The target is bifunctional adenosylcobalamin biosynthesis protein from Pseudomonadota.

Target sequence: MKELILGGARSGKSAHAQRRAAASGLPVTVIVTGTAGDAEMAERIAHHRAARPVHWRVVEAPLELAAALRAHAAPGRCLIVDCLTLWLMNVIDGDFEAERRALLEALPGLPGEVLFVANEIGLGIVPLGAETRRFRDEAGRLNQDLAAACERVTFVAAGLPLVLKG

Starting nanobody, numbered sequentially along the chain: EVQLVESGGGLVQPGGSLRLSCAASGFNLILRIMSWVRQAPGKGLEWVSYISQLEGSTNYADSVKGRFTISRDNSKNTLYLQMNSLRAEDTASYYCARKNVYRRRFDVWGQGTLVTVSS

All structures and binding outcomes here are model predictions rather than measurements.

The first candidate carries L31Q in CDR1 and Y50W in CDR2. In the parent, the best design so far, Leu31 rests against target Phe135, while Tyr50 grazes target Thr35 and Met41. Predicted binding is essentially unchanged, and the parent stays. In a shifted pose, Gln31 meets target Met89 and Phe135, and Trp50 lies against target Met41 and Arg44, with no net benefit.

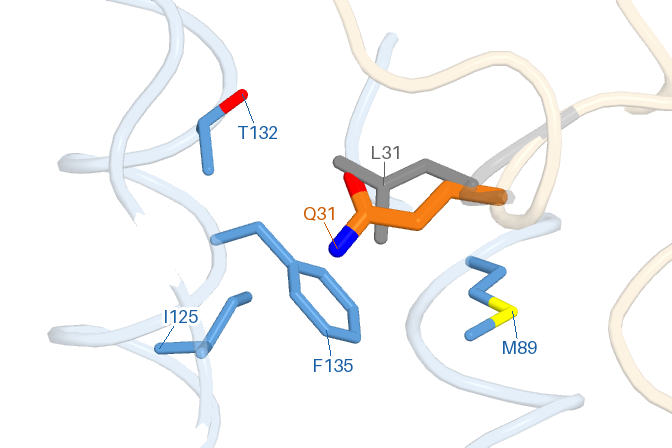
L31Q beside target Met89, Ile125, Thr132 and Phe135, with the old side chain gray, the new one orange and target residues blue. In every panel, a dashed line is a polar contact in that particular model; the description keeps to bonds found in a majority of the models.

Next, N59F in CDR2 joins Y102W and R103Y in CDR3. Of the old residues, only Tyr102 makes steady contact, with target Gly94. The predicted effect is positive, and this candidate becomes the parent. Trp102 spreads across target Leu63, Val91, Gly94, Asp95 and Glu99, whereas Tyr103 only brushes target Asp93 and Phe59 finds no lasting partner. The broad indole ring is the likeliest contributor, though the mutations are not separated.

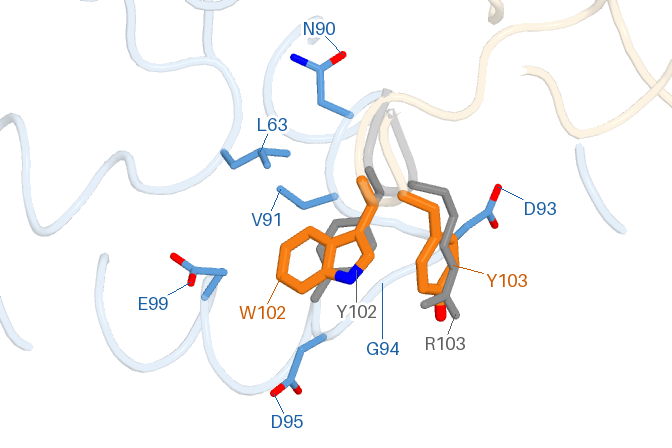
Y102W and R103Y near target Leu63, Val91, Asp93, Gly94, Asp95 and Glu99.

N28Y, Q53N and N100D alter all three CDRs. Asn28 skims target Val126, Pro127 and Thr132, and Asn100 skims target Asp93. Gln53 lies against target Leu86 and Met89 and hydrogen-bonds to target Asn90. Predicted binding is far weaker, and the candidate is dropped. No reliable pose emerges. The shorter Asn53 may miss its hydrogen bond, or target Asp93 may repel Asp100.

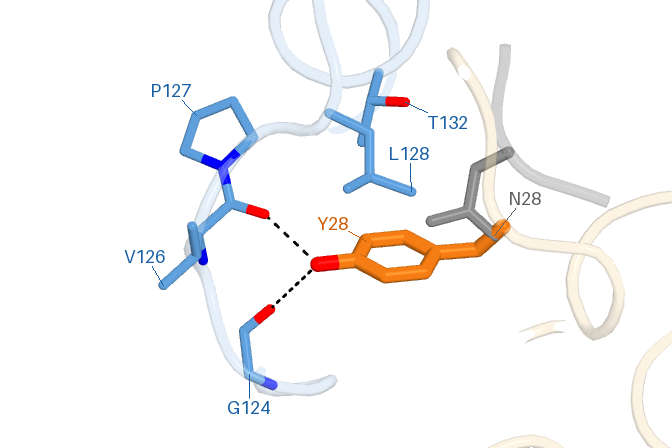
N28Y near target Val126, Pro127, Leu128 and Thr132.

Another candidate pairs Y50I with N100E. In the parent, Tyr50 hydrogen-bonds to the backbone of target Thr35 and touches target Ala36, while Asn100 lightly meets target Asp93. The predicted effect is strongly negative, so the parent stands. The complex has no dependable pose. Isoleucine lacks the hydrogen-bonding hydroxyl, and glutamate brings acid near acid, so either could be responsible.

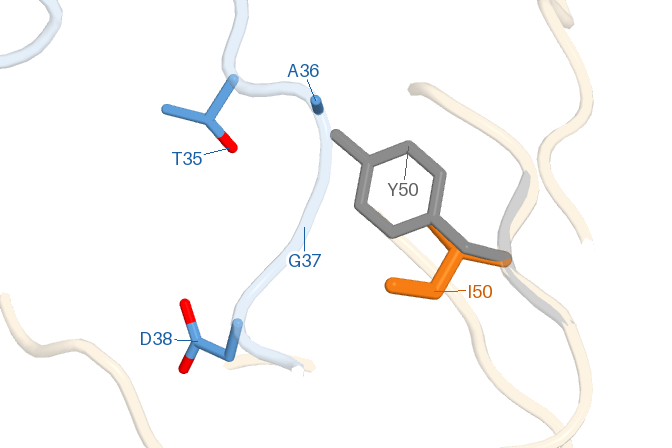
Y50I, laid onto the parent's pose, near target Thr35, Ala36, Gly37 and Asp38.

N100G alone removes the side chain that grazes target Asp93. Predicted binding becomes much weaker, and the mutation is discarded. The model again cannot place the nanobody with confidence. So faint a contact does not explain the loss; Asn100 may instead shape CDR3, which glycine would loosen. Losing this asparagine could also account for the previous two results.

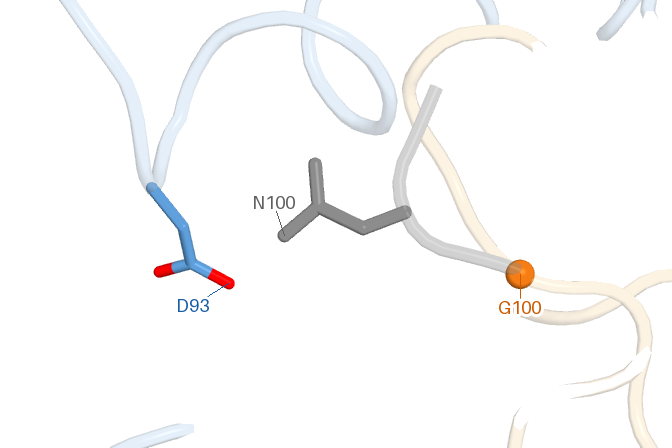
N100G beside target Asp93.

E55Q changes a CDR2 residue with no steady partner, and W102M replaces the ring covering the target patch around Val91 and Gly94. The predicted effect is strongly negative, and neither is kept. The pose moves, Gln55 remains unengaged, and Met102 retains only target Leu63 and Val91. A narrow, flexible chain probably cannot cover the surface that a flat ring does.

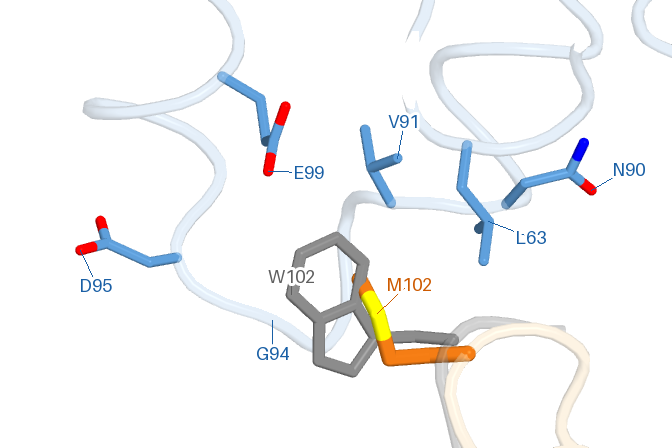
W102M among target Leu63, Asn90, Val91, Gly94, Asp95 and Glu99.

L54N and V101Y replace aliphatic residues: Leu54 sits against target Thr85, Leu86 and Met89, and Val101 against target Asn90. Predicted binding is weaker, leaving the parent in place. In an altered pose, Asn54 hydrogen-bonds to target Asn119, Tyr101 reaches target Thr35, Pro62, Leu63 and Asn90, and CDR1 gains hydrogen bonds. These additions may not repay the loss of leucine's nonpolar contact.

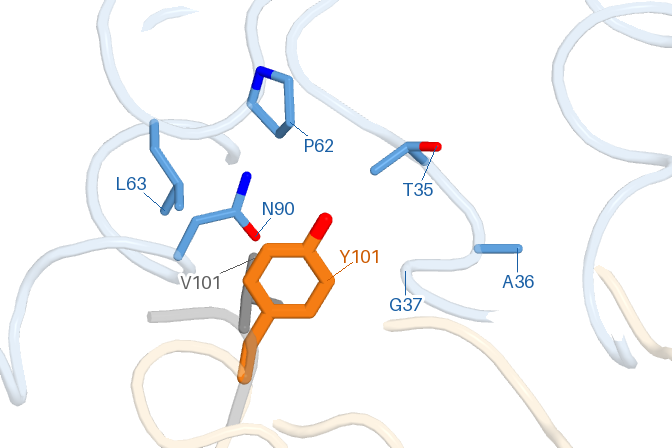
V101Y near target Thr35, Pro62, Leu63 and Asn90.

R32G and I33L in CDR1 come with N100F. Arg32 forms salt bridges with target Asp93 and Glu131, Ile33 grazes target Thr35, and Asn100 grazes target Asp93. The predicted effect is negative, and the set is abandoned. Phe100 finds target Phe135 in a shifted pose, but Gly32 and Leu33 make no steady contact. CDR1 gains contacts elsewhere, while Gln53 loses its hydrogen bond to target Asn90. The rearrangement seems to cost more than it returns.

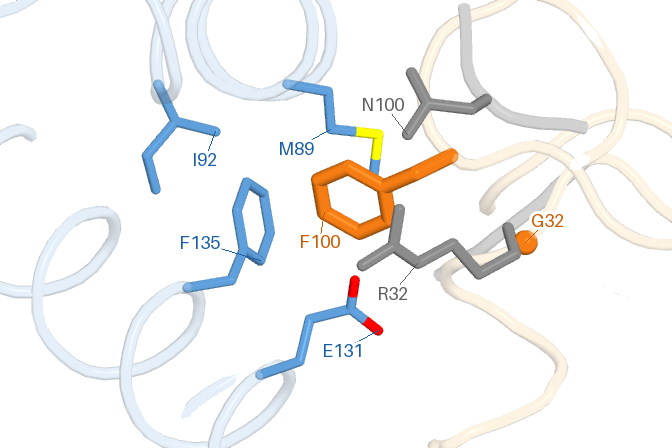
N100F and R32G, with the parent laid onto the new pose, near target Met89, Ile92, Glu131 and Phe135.

Within CDR3, W102Y exchanges the indole on the target's Val91 patch, and R105Y changes a residue without a steady partner. Weaker binding is predicted, so the parent is retained. Tyr102 hydrogen-bonds to target Glu99 and touches target Val91, Asp93 and Gly94, but gives up target Leu63 and Asp95. Tyr105 stays unengaged. Ring area may matter more here than a hydrogen bond, although R105Y could contribute.

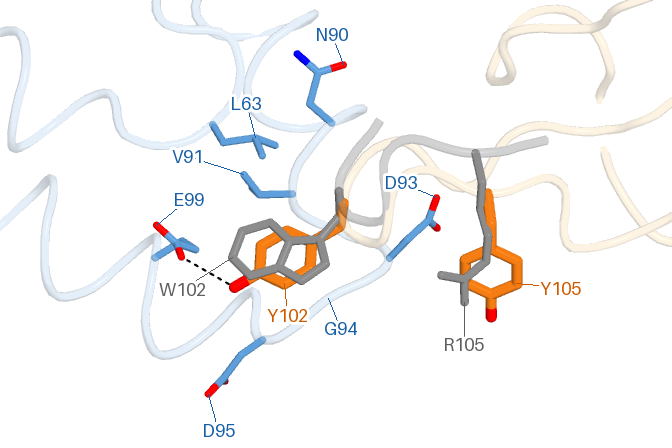
W102Y and R105Y, shown with target Leu63, Val91, Asp93, Gly94, Asp95 and Glu99.

L31F enlarges a side chain that touches target Thr132 and Phe135. The predicted effect is neutral, and leucine stays. Phe31 additionally reaches target Met89, Ile121 and Ile125. Given the earlier result with glutamine, this position appears tolerant, and extra contact brings no evident reward.

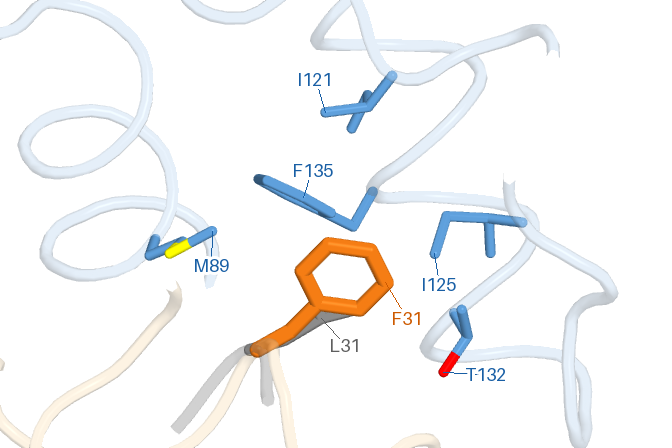
L31F among target Met89, Ile121, Ile125, Thr132 and Phe135.

Q53W replaces the glutamine that lies on target Leu86 and Met89 and hydrogen-bonds to target Asn90. Predicted binding weakens, and the mutation is set aside. Trp53 contacts target Thr85, Leu86 and Met89, but the hydrogen bond disappears, the pose shifts, and neighboring Leu54 loses target Met89. The site seems to suit a slender side chain with a polar tip and enough reach.

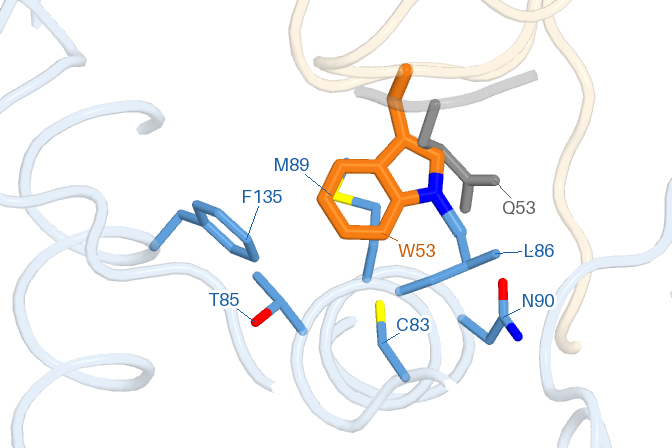
Q53W near target Thr85, Leu86, Met89, Asn90 and Phe135.

N28A trims the residue skimming target Val126, Pro127 and Thr132, while S57I changes a CDR2 serine with no steady contact. Predicted binding is stronger, making this the new parent. The Ala28 backbone hydrogen-bonds to target Thr132, and Ile57 settles against Ile45 and His48 on a target helix. Nearby, Glu55 gains a salt bridge to target Arg49, and Phe59 meets target Arg44. Both a closer CDR1 approach and new helix contact could help.

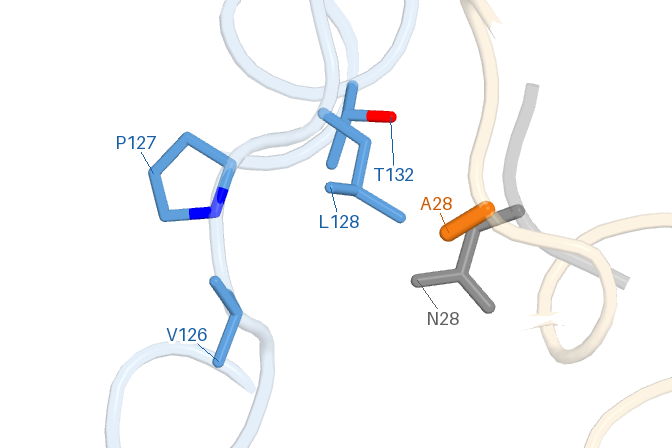
N28A near target Val126, Pro127, Leu128 and Thr132.

G26A, L54I and R104P follow together. Gly26 lightly touches target Leu128, Gly129 and Glu131, Leu54 rests on target Leu86 and Met89, and Arg104 grazes target Leu63. The predicted effect is sharply negative, and all are dropped. No trustworthy pose is found. Each mutation restricts backbone freedom and might distort its loop, but the cause remains unresolved.

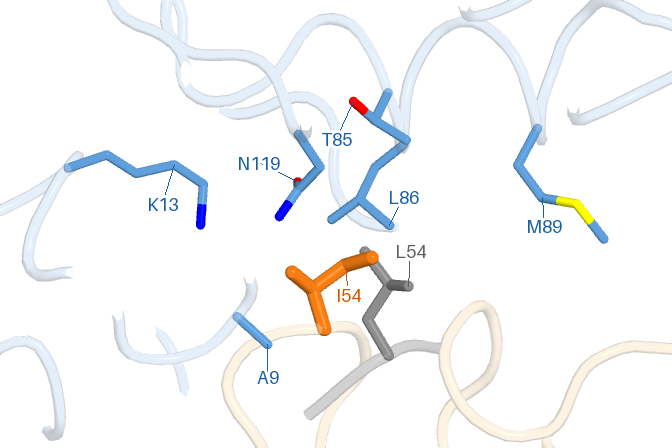
L54I near target Thr85, Leu86, Met89 and Asn119.

F27P is combined with I57D. Phe27 shares a backbone-to-backbone hydrogen bond with target Leu128, and Ile57 leans on target Ile45 and His48. Predicted binding is weaker, so the parent remains. Pro27 touches target Glu131 without the old hydrogen bond, and Asp57 only brushes target His48. A carboxylate is plausibly a poor substitute beside nonpolar target Ile45, though proline may share responsibility.

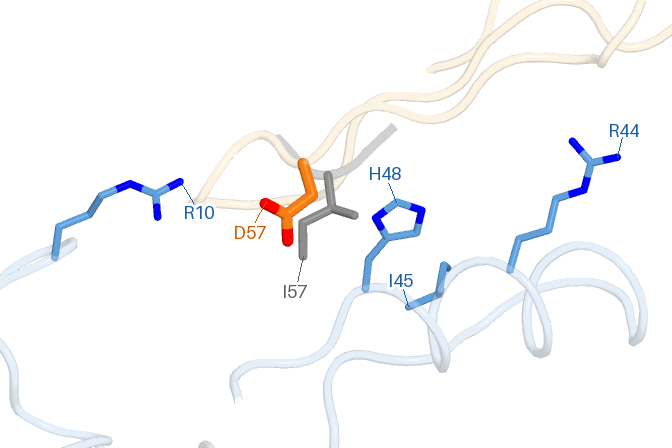
I57D near target Arg10, Arg44, Ile45 and His48.

F27I alone changes the residue whose backbone bonds to target Leu128. Predicted binding hardly moves, and the parent is kept. Ile27 makes only glancing contact with target Leu128, Glu131 and Thr132. Neither the ring nor that hydrogen bond appears essential, which points toward I57D, or proline's rigidity, in the preceding loss.

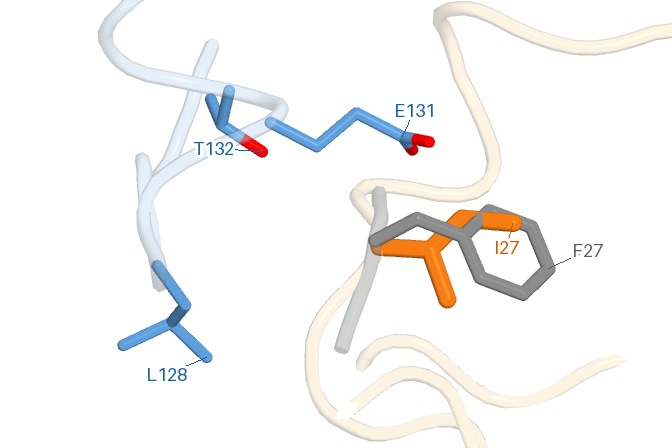
F27I beside target Leu128, Glu131 and Thr132.

F27D, R32Y and R98S change that same phenylalanine and two arginines. Arg32 forms salt bridges with target Asp93 and Glu131, and Arg98 of CDR3 with target Glu131. Far weaker binding is predicted, and the candidate is discarded. Its pose is uncertain. Removing both positive charges while adding a negative one may be unfavorable beside these target acids.

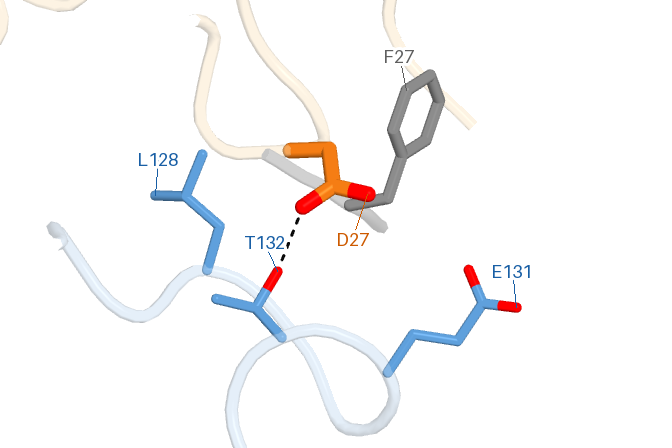
F27D beside target Leu128, Glu131 and Thr132.

R32Y on its own replaces the arginine paired with target Asp93 and Glu131. The predicted effect is positive, and the mutation is carried forward. Tyr32 lies against target Asp93 and hydrogen-bonds to it, and Ile30 gains contact with target Val126, although Arg98 loses its salt bridge. A rigid ring with a hydroxyl may suit this spot better than a flexible charge. The preceding loss therefore probably involves F27D, R98S or their combination with tyrosine.

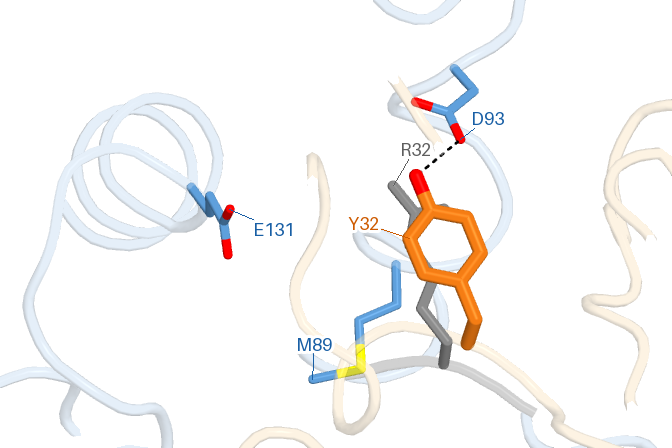
R32Y near target Met89, Asp93 and Glu131.

This candidate is the best overall. It carries N28A, R32Y, S57I, N59F, Y102W and R103Y, has a confidently modelled interface, and is predicted to bind far more strongly than the starting nanobody.

Final sequence: EVQLVESGGGLVQPGGSLRLSCAASGFALILYIMSWVRQAPGKGLEWVSYISQLEGITFYADSVKGRFTISRDNSKNTLYLQMNSLRAEDTASYYCARKNVWYRRFDVWGQGTLVTVSS

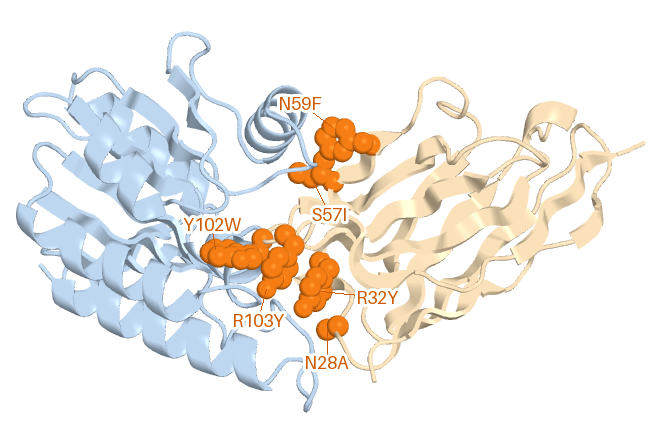
The final complex, with the target pale blue, the nanobody pale orange and side chains that differ from the start as orange spheres.

For this target, the predictions favor a broad tryptophan at nanobody position 102, over target Val91 through Glu99, and tyrosine at 32, against target Asp93. Around target Met89 and Asn90, they favor keeping the slender, hydrogen-bonding Gln53 and nonpolar Leu54. The target helix from Met41 to Arg49 is met by aromatic Tyr50 and Phe59, aliphatic Ile57 and acidic Glu55, with a small Ala28 accompanying them in CDR1, though these contributions are not isolated. Asn100 is worth preserving despite its faint contact, while positions 27 and 31 allow some variation. The predictions argue against glycine at 100 and a bulky ring at 53 and, less certainly, against smaller side chains at 102 or acids at 27, 57 and 100.